The target was the TnpV protein from Eubacteriales.

Target sequence: MEKYDENENLKKEYYDESNGLWYKLKGDYYYPMIAVPKQEKISLGKYGRARLNYIKQHKKYLYTELMMTGTLNQHLAEIDKTANQIVNEIVCEMARKENVPIHYDGKMNQLEWVGLMNNYKNCAKEIIYSESIYY

Starting binder sequence: NSNPNLPPKMQEILNMGLEMLEEIKTGKEKEPEKDPDSPRNLLKLAVRIKLKRGGEKAVEKYIFMFYELYNQ

Backbone model:
């Protein structure tokens, strides 16, 4: 491990073999060059983003575990997928119970159909936030 | 030659994490703080995860990752 160059000046960067890290000199201090995983590398939907914000603020132990094990993006993607699936299932069941088609088929007023489907979706969202996001 | 001169707060966190590493290795762990989200509990979690997955050599990297996450 060589902290000084051939002219006995402090190196701008050096490698510590004992811990496998490069260090960069900034002013009077060396800073380790750490590649922190991007927790916001995002193809996340709204449920994954809501989950991320929640655990960062209120479940820091879980957040730290997911970050340190490299499983954060997997967890958030699973939340997005699961939440969307459950919302769709609730919407479909509500529509079936009221004999409303899940795809517009022209038998009812189109604006009325859109209104019903939006109402079902809003109800499903309230359930999913309480059961799958804020947990 | 001397070891790298780390920023003082970063050196403090590193020293705490290395002390926790020794406590885990020797079975002399202190009781966890009541709040699971306390900074001490979070630092110990980071040390324990890396010790389990990568051994002692890599633990300093994870202590520095903890610093970057929570000490800005």
């Amino acid at each position: 491990m060589e902290k000084y160059d051939e002219n006995e000046n402090l190196k701008k960067e050096y490698y510590d073999e004992s811990n496998g890290l490069w260090y960069k000199l900034k002013g009077d201090y060396y800073y380790p060059m750490i590649a922190v995983p991007k927790q916001e590398k995002i193809s996340l939907g709204k449920y994954g983003r809501a989950r991320l914000n929640y655990i960062k603020q209120h479940k820091k132990y879980l957040y730290t575990e997911l970050m340190m094990t490299g499983t954060l993006n997997q967890h958030l993607a699973e939340i997005d997928k699961t939440a969307n699936q459950i919302v769709n299932e609730i919407v479909c069941e509500m529509a079936r119970k009221e004999n409303v088609p899940i795809h517009y088929d022209g038998k009812m007023n189109q604006l009325e159909w859109v209104g019903l489907m939006n109402n079902y979706k809003n109800c499903a969202k309230e359930i999913i936030y309480s059961e799958s996001i804020y947990y | 030659n001397s070891n790298p001169n780390l920023p003082p707060k970063m050196q403090e966190i590193l020293n705490m994490g290395l002390e926790m590493l020794e406590e885990i290795k020797t079975g002399k762990e202190k009781e966890p703080e009541k709040d699971p989200d306390s900074p001490r509990n979070l630092l110990k979690l980071a040390v324990r995860i890396k010790l389990k997955r990568g051994g002692e050599k890599a633990v300093e990297k994870y202590i520095f990752m903890f610093y970057e996450l929570y000490n800005q």

All structures and binding outcomes described here came from computation rather than from experiment.

## Trial 1

The starting binder served as the first template, the best design so far. Proline 7 to aspartate changed a loop residue lying against target Tyr29 and Tyr31, and methionine 65 to phenylalanine changed a helix 3 residue touching target Pro37 and Met68. The predicted binding outlook was neutral, and the template stayed.

Asp7 kept both tyrosine contacts, while Phe65 also reached target Ile34, Val36 and Met67. Binder Lys57 and Tyr62 lost contacts, which may have offset the ring's wider reach.

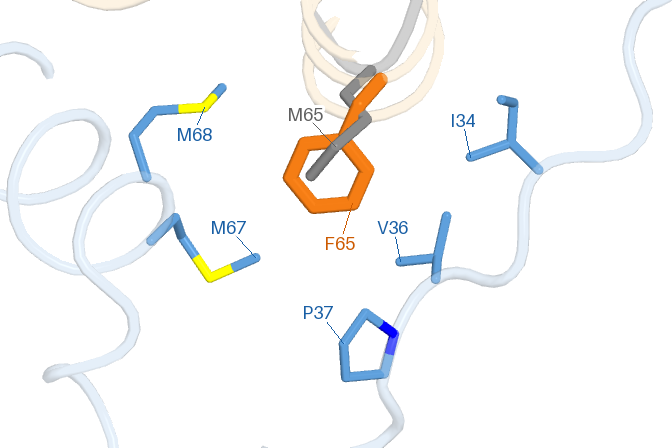
Methionine 65 to phenylalanine near target Val36, Pro37 and Met68, with the old side chain gray, the new one orange and target residues blue. In every panel, a dashed line is a polar contact in that particular model; a bond that most other predictions lack is treated as absent in the text.

## Trial 2

The mutations were isoleucine 49 to phenylalanine, phenylalanine 64 to leucine and tyrosine 70 to phenylalanine. Ile49 in helix 2 had touched target Glu65, Met68 and Thr69. In helix 3, Phe64 had covered target Leu21, Pro32 and Ile34, and Tyr70 had hydrogen-bonded to target Thr64. With these mutations, the binder was predicted to hold the target far less firmly.

No reliable complex emerged. Losing the tyrosine hydroxyl or reshaping either hydrophobic contact could have been responsible.

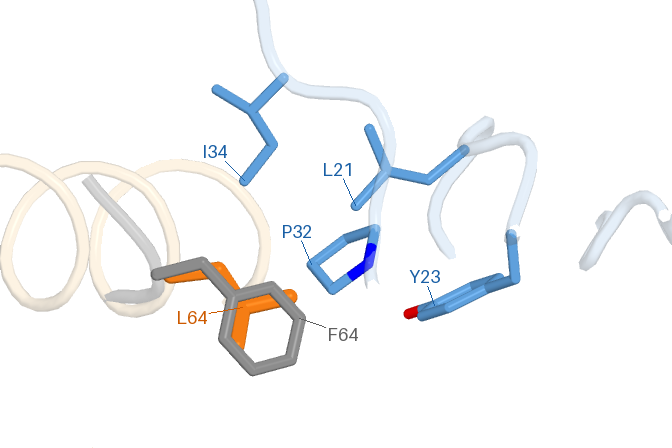
Phenylalanine 64 to leucine near target Leu21, Tyr23, Pro32 and Ile34.

## Trial 3

Asparagine 3 to tyrosine, at a loop position without a steady partner, joined isoleucine 49 to arginine and tyrosine 62 to lysine, both bordering target Met68. Modelled binding showed a regression from the template.

Tyr3 only grazed the target, as did Arg49, while Lys62 stayed against target Met68. Binder Asp37 also lost its hydrogen bonds to the target backbone. Those bonds and the isoleucine's nonpolar packing were plausibly missed.

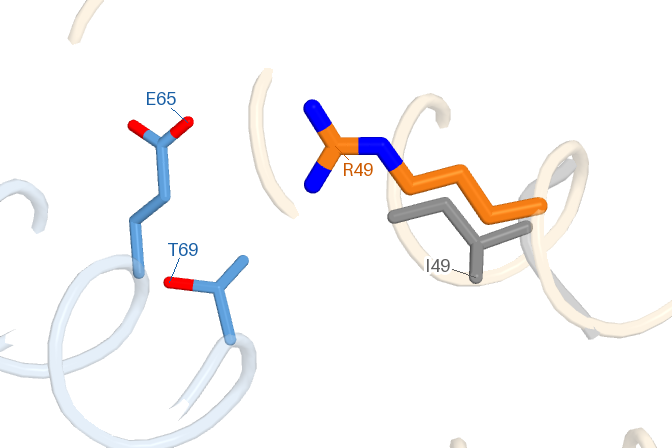
Isoleucine 49 to arginine near target Glu65 and Thr69, with the old binder overlaid on the new pose.

## Trial 4

Alanine 46 to glycine and tyrosine 62 to lysine altered residues resting on target Met68, while glutamate 68 to alanine altered one that brushed target Val36. After these mutations, predicted affinity was lower.

Lys62 added a hydrogen bond to the backbone of target Met68, but Gly46 scarcely reached that residue and Ala68 remained peripheral. Glycine may have cost both packing and helix stability.

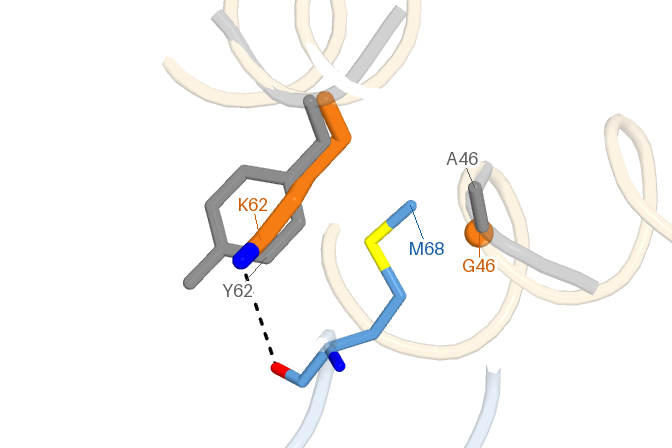
Tyrosine 62 to lysine and alanine 46 to glycine around target Met68.

## Trial 5

Proline 7 to tryptophan, beside target Tyr29 and Tyr31, was paired with leucine 45 to methionine, where helix 2 met target Tyr61, Thr64 and Glu65. If given these mutations, the binder was expected to be a looser partner.

Both residues kept their neighbours, and Trp7 gained a backbone hydrogen bond with target Tyr30. The contacts did not explain the decline.

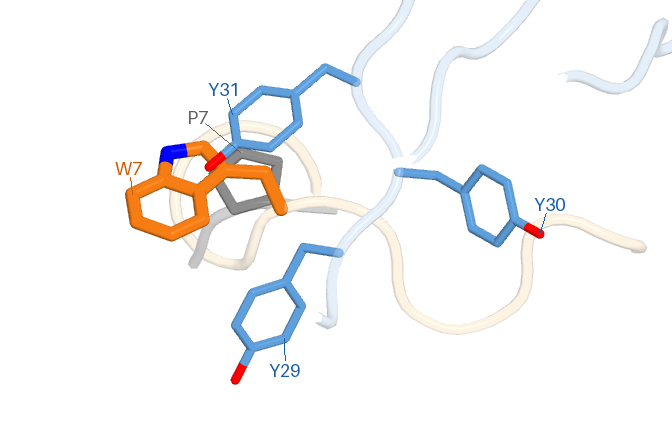
Proline 7 to tryptophan near target Tyr29, Tyr30 and Tyr31.

## Trial 6

Proline 4 to lysine and aspartate 37 to tryptophan both fell in loops. Pro4 had touched target Tyr14, while Asp37 had sat against target Lys59 and Lys60 and hydrogen-bonded to the backbone of target Lys60 and Tyr61. Against the template, the pair lost on predicted binding.

The binder could not be placed with confidence. A small carboxylate can accept hydrogen bonds from backbone amides, a role tryptophan probably could not fill, although that mutation was not isolated.

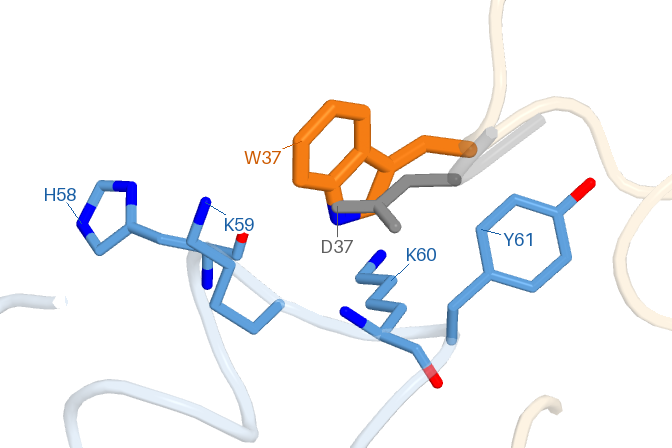
Aspartate 37 to tryptophan near target Lys59, Lys60 and Tyr61.

## Trial 7

This trial combined methionine 10 to tyrosine, lysine 57 to glutamine and phenylalanine 64 to asparagine. Met10 in helix 1 and Phe64 had shared target Pro32, and Lys57 had touched target Ser18. The predicted binding outlook was strongly negative.

No dependable binding arrangement was found. A small polar asparagine seemed poorly suited to the hydrophobic patch of target Leu21, Pro32 and Ile34, though the other mutations may have contributed.

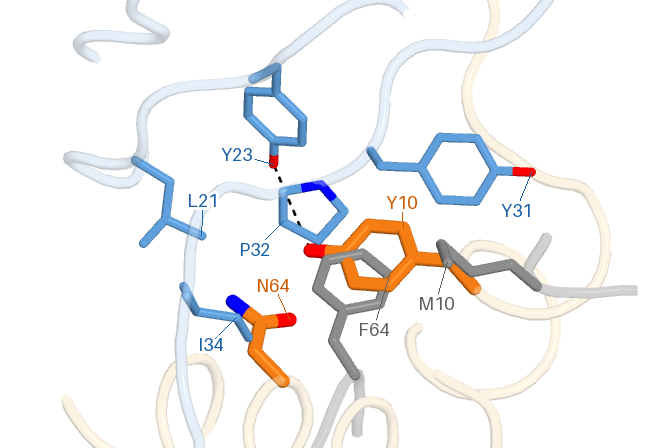
Phenylalanine 64 to asparagine and methionine 10 to tyrosine near target Leu21, Tyr31 and Pro32.

## Trial 8

Glutamate 60 to asparagine and leucine 69 to tyrosine both lay in helix 3. Glu60 had hydrogen-bonded to target Asn19, and Leu69 had touched target Met67. With this pair, the modelled binder held the target less firmly.

Asn60 still touched target Asn19 but lost the bond, while Tyr69 spread onto target Val36 and Met68. The lost bond or an awkward fit of the larger ring could have been the cause.

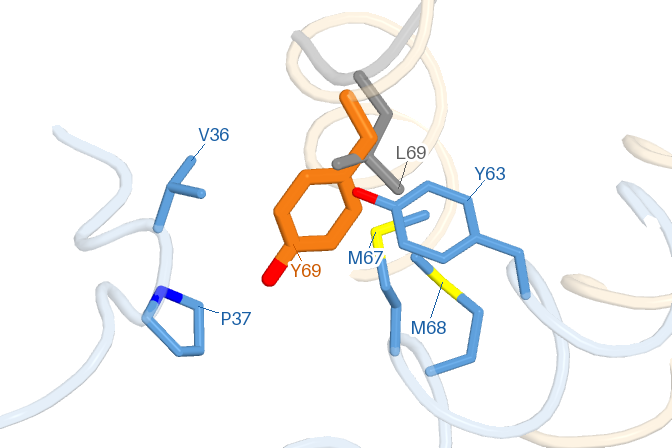
Leucine 69 to tyrosine near target Val36, Met67 and Met68.

## Trial 9

The mutations were asparagine 5 to tyrosine, methionine 65 to phenylalanine and glutamate 68 to tyrosine. Loop residue Asn5 had paired its backbone with target Tyr30, Met65 had touched target Pro37 and Met68, and Glu68 had skimmed target Val36. Computed binding showed an improvement, and this design became the template.

Tyr5 kept the backbone pairing, touched target Lys3 and hydrogen-bonded to target Tyr4. Phe65 added target Val36. Tyr68 lay against target Pro32 and Ile34 and hydrogen-bonded to the proline's backbone. Tyrosine's ability to pack and bond at once plausibly helped, though no mutation could claim the gain alone.

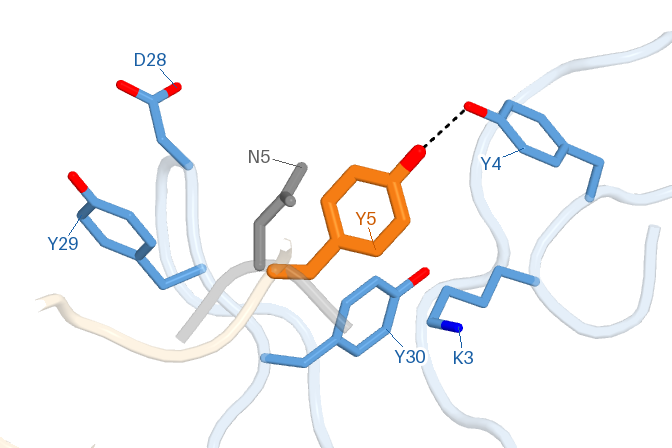
Asparagine 5 to tyrosine near target Lys3, Tyr4 and Tyr30.

## Trial 10

Leucine 6 to alanine shortened a loop residue touching target Tyr23. It came with aspartate 37 to asparagine, at the backbone of target Lys60 and Tyr61, and phenylalanine 64 to histidine, over target Leu21 and Pro32. After these mutations, expected affinity was far lower.

The complex was too uncertain to interpret. Asparagine and histidine roughly preserved shape, so charge or hydrophobicity may have mattered, as may the leucine's lost bulk.

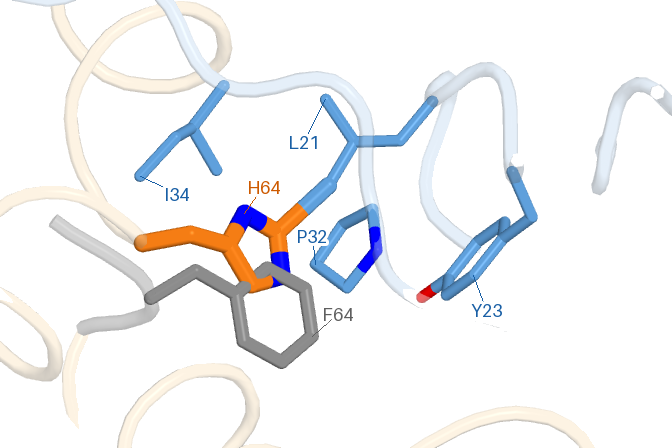
Phenylalanine 64 to histidine near target Leu21, Tyr23, Pro32 and Ile34.

## Trial 11

This trial made methionine 10 to phenylalanine, leucine 42 to phenylalanine and leucine 69 to isoleucine. Met10 had touched target Tyr31 and Pro32, Leu42 in helix 2 target Lys60 and Tyr61, and Leu69 target Tyr63 and Met67. If so mutated, the binder was predicted to be a much looser partner.

Phe10 kept its neighbours, but Phe42 lost target Tyr61 and Ile69 lost target Met67. Binder Asn3, Leu6 and Asp37 also shed contacts, suggesting that altered shapes disturbed the fit even though all remained hydrophobic.

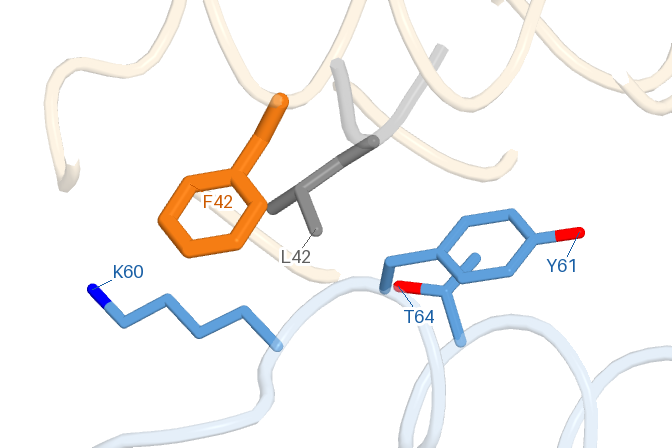
Leucine 42 to phenylalanine near target Lys60, Tyr61 and Thr64.

## Trial 12

Proline 7 to leucine, beside target Tyr29 and Tyr31, accompanied tyrosine 68 to histidine and leucine 69 to tyrosine. Tyr68 had engaged target Pro32 and Ile34, and Leu69 target Tyr63 and Met67. Against the template, this set lost heavily on predicted binding.

No trustworthy placement resulted. The shorter histidine may have failed to reach the target backbone, and Tyr69 had already appeared in a design that fared worse, but the cause remained unresolved.

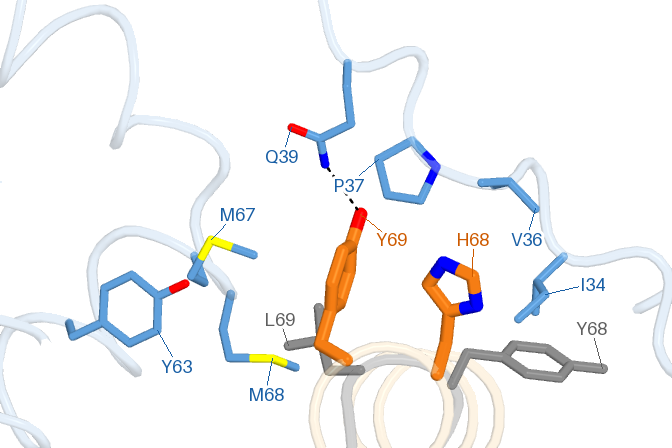
Tyrosine 68 to histidine and leucine 69 to tyrosine near target Ile34, Tyr63 and Met67.

## Trial 13

Lysine 61 to arginine changed a helix 3 residue touching target Leu21 and Ile34, and phenylalanine 65 to methionine removed the ring beside target Val36, Pro37 and Met68. The computed binding outlook was neutral, so the template was kept.

Arg61 gave up target Ile34 and Met65 gave up target Val36. Together with trial 1, this suggested that binder position 65 tolerated either hydrophobic residue.

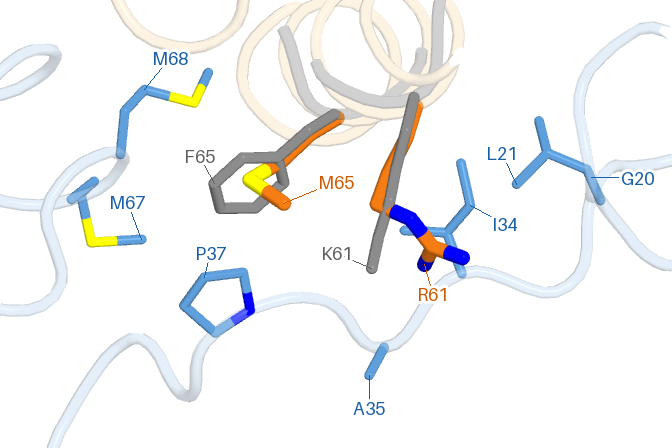
Phenylalanine 65 to methionine and lysine 61 to arginine near target Leu21, Ile34, Pro37 and Met68.

## Trial 14

Glutamate 60 to tyrosine replaced the hydrogen-bond partner of target Asn19, and lysine 61 to tyrosine replaced the chain lying across target Leu21 and Ile34. With both mutations, the binder was predicted to hold the target more firmly, and it became the template.

Tyr60 rested on target Asn19 without the bond, which was evidently dispensable. Tyr61 touched target Ile34 and hydrogen-bonded to the backbone of target Ala35. Binder Phe64 gained target Tyr23, although binder Ile49 lost some contacts. Aromatic rings probably suited this largely uncharged surface better than flexible charged chains.

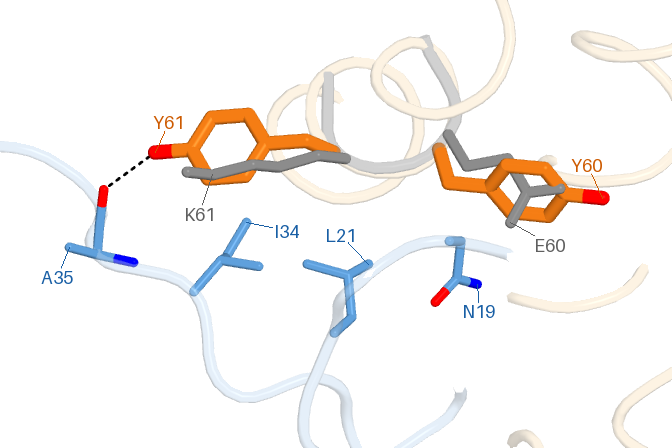
Lysine 61 to tyrosine and glutamate 60 to tyrosine near target Asn19, Ile34 and Ala35.

## Trial 15

Asparagine 3 to isoleucine, lysine 50 to glycine and arginine 53 to glutamine all lay at the margins. Asn3 had grazed target Tyr14, Tyr23 and Tyr30. In helix 2, Lys50 had no steady partner and Arg53 had brushed target Met68 and Thr69. Modelled binding showed an improvement, making this design the template.

None of the new residues touched the target steadily. Binder Ile49 regained target Thr69, perhaps because helix 2 settled differently, but the contacts explained little of the gain.

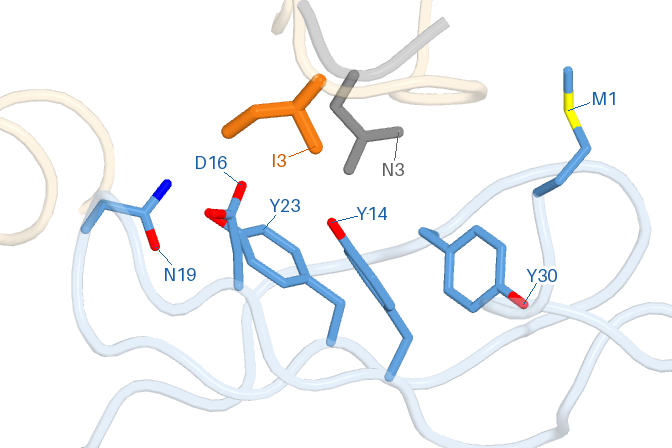
Asparagine 3 to isoleucine with target Tyr14, Tyr23 and Tyr30.

## Trial 16

Alanine 46 to phenylalanine, isoleucine 49 to leucine and phenylalanine 65 to methionine all changed residues surrounding target Met68. After these mutations, computed affinity was lower.

Phe46 met target Thr64 instead, Leu49 lost target Thr69, and Met65 lost target Val36 and Met67. Since Met65 had seemed tolerable earlier, the helix 2 mutations were the likelier cause, perhaps because a ring could not fit the alanine's space.

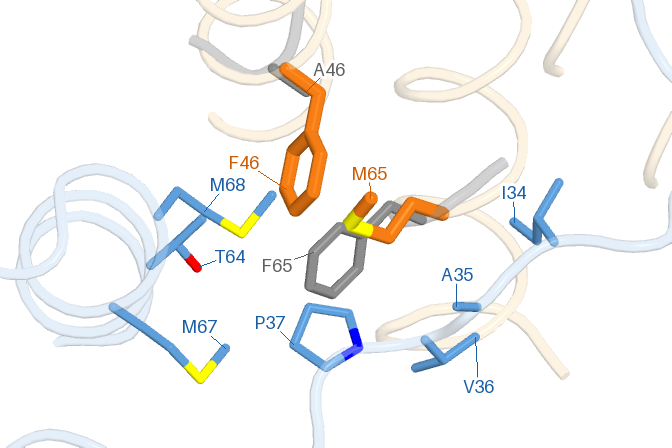
Phenylalanine 65 to methionine and alanine 46 to phenylalanine near target Pro37, Thr64 and Met68.

## Trial 17

The loop mutations were proline 4 to valine, proline 7 to aspartate and lysine 34 to glutamate. Pro4 had skimmed target Tyr30, Pro7 had lain against target Tyr29 and Tyr31, and Lys34 had no steady partner. Against the template, the set tied on predicted binding and was not carried forward.

The contacts were unchanged. As in trial 1, the target tyrosines appeared to accept aspartate in place of proline.

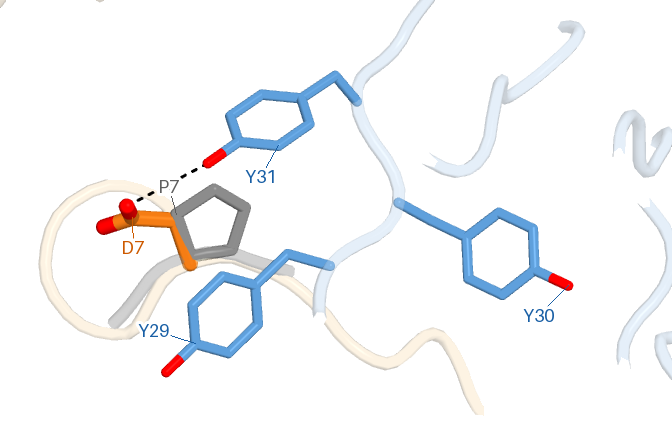
Proline 7 to aspartate near target Tyr29, Tyr30 and Tyr31.

## Trial 18

Leucine 42 to tyrosine and leucine 45 to isoleucine altered helix 2. Leu42 had touched target Lys60 and Tyr61, and Leu45 target Tyr61, Thr64 and Glu65. If built with this pair, the binder was expected to be a looser partner.

Tyr42 kept its neighbours, but Ile45 lost target Thr64 and binder Ile49 lost target Thr69. The bulkier ring, or isoleucine's branch near the backbone, may have spoiled the packing between helices.

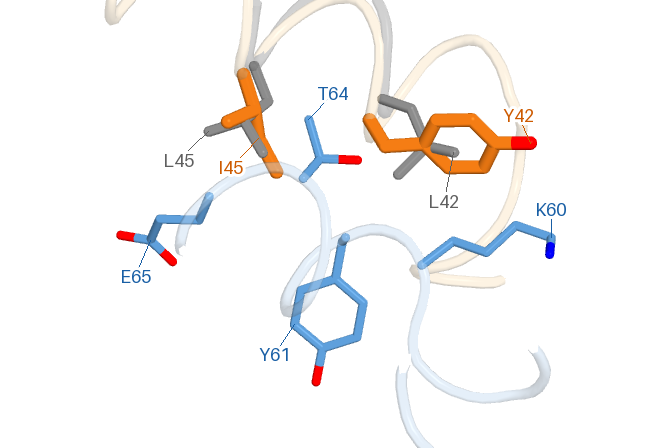
Leucine 45 to isoleucine and leucine 42 to tyrosine near target Lys60, Tyr61, Thr64 and Glu65.

## The final design and what the target favored

The best design was the template from trial 15, carrying the mutations of trials 9, 14 and 15. Its interface was modelled with confidence, and its predicted binding was far better than that of the starting binder.

Final binder sequence: NSIPYLPPKMQEILNMGLEMLEEIKTGKEKEPEKDPDSPRNLLKLAVRIGLKQGGEKAVYYYIFFFYYLYNQ

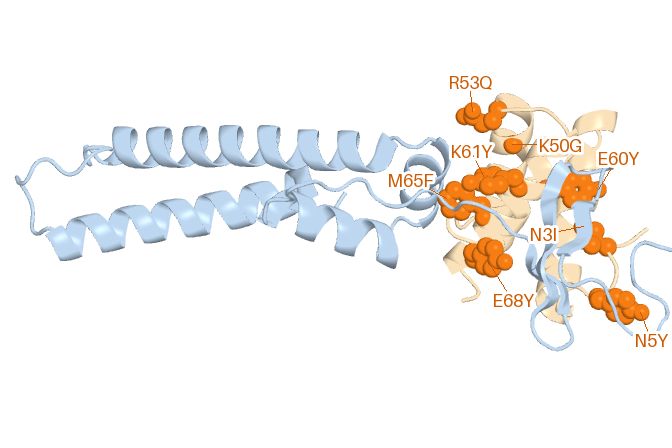
The whole final complex, with the target pale blue, the binder pale orange and side chains that differ from the start as orange spheres.

The predictions favored an aromatic face on binder helix 3. Phe64 covered target Leu21, Tyr23 and Pro32, Tyr60 rested on target Asn19, and Tyr61 and Tyr68 combined packing with hydrogen bonds to the backbone of target Ala35 and Pro32. Binder position 65 appeared to accept phenylalanine or methionine.

Along the target helix from Lys60 to Thr69, they favored aliphatic binder residues of matching shape: Leu42, Leu45, a small Ala46 and Ile49. These were supported by binder Tyr62 against target Met68, binder Tyr70 bonded to target Thr64, and binder Asp37 bonded to the target backbone. Near the binder's amino terminus, Tyr5 paired its backbone with target Tyr30, while nonpolar Leu6, Pro7, Pro8 and Met10 covered the target's tyrosine-rich strands.

Because the mutations came in groups, the warnings remained inferences. The predictions disfavored designs that replaced binder Asp37, Ile49 or Leu69, made Phe64 smaller or more polar, or put aromatic rings in place of the aliphatic contacts of helix 2.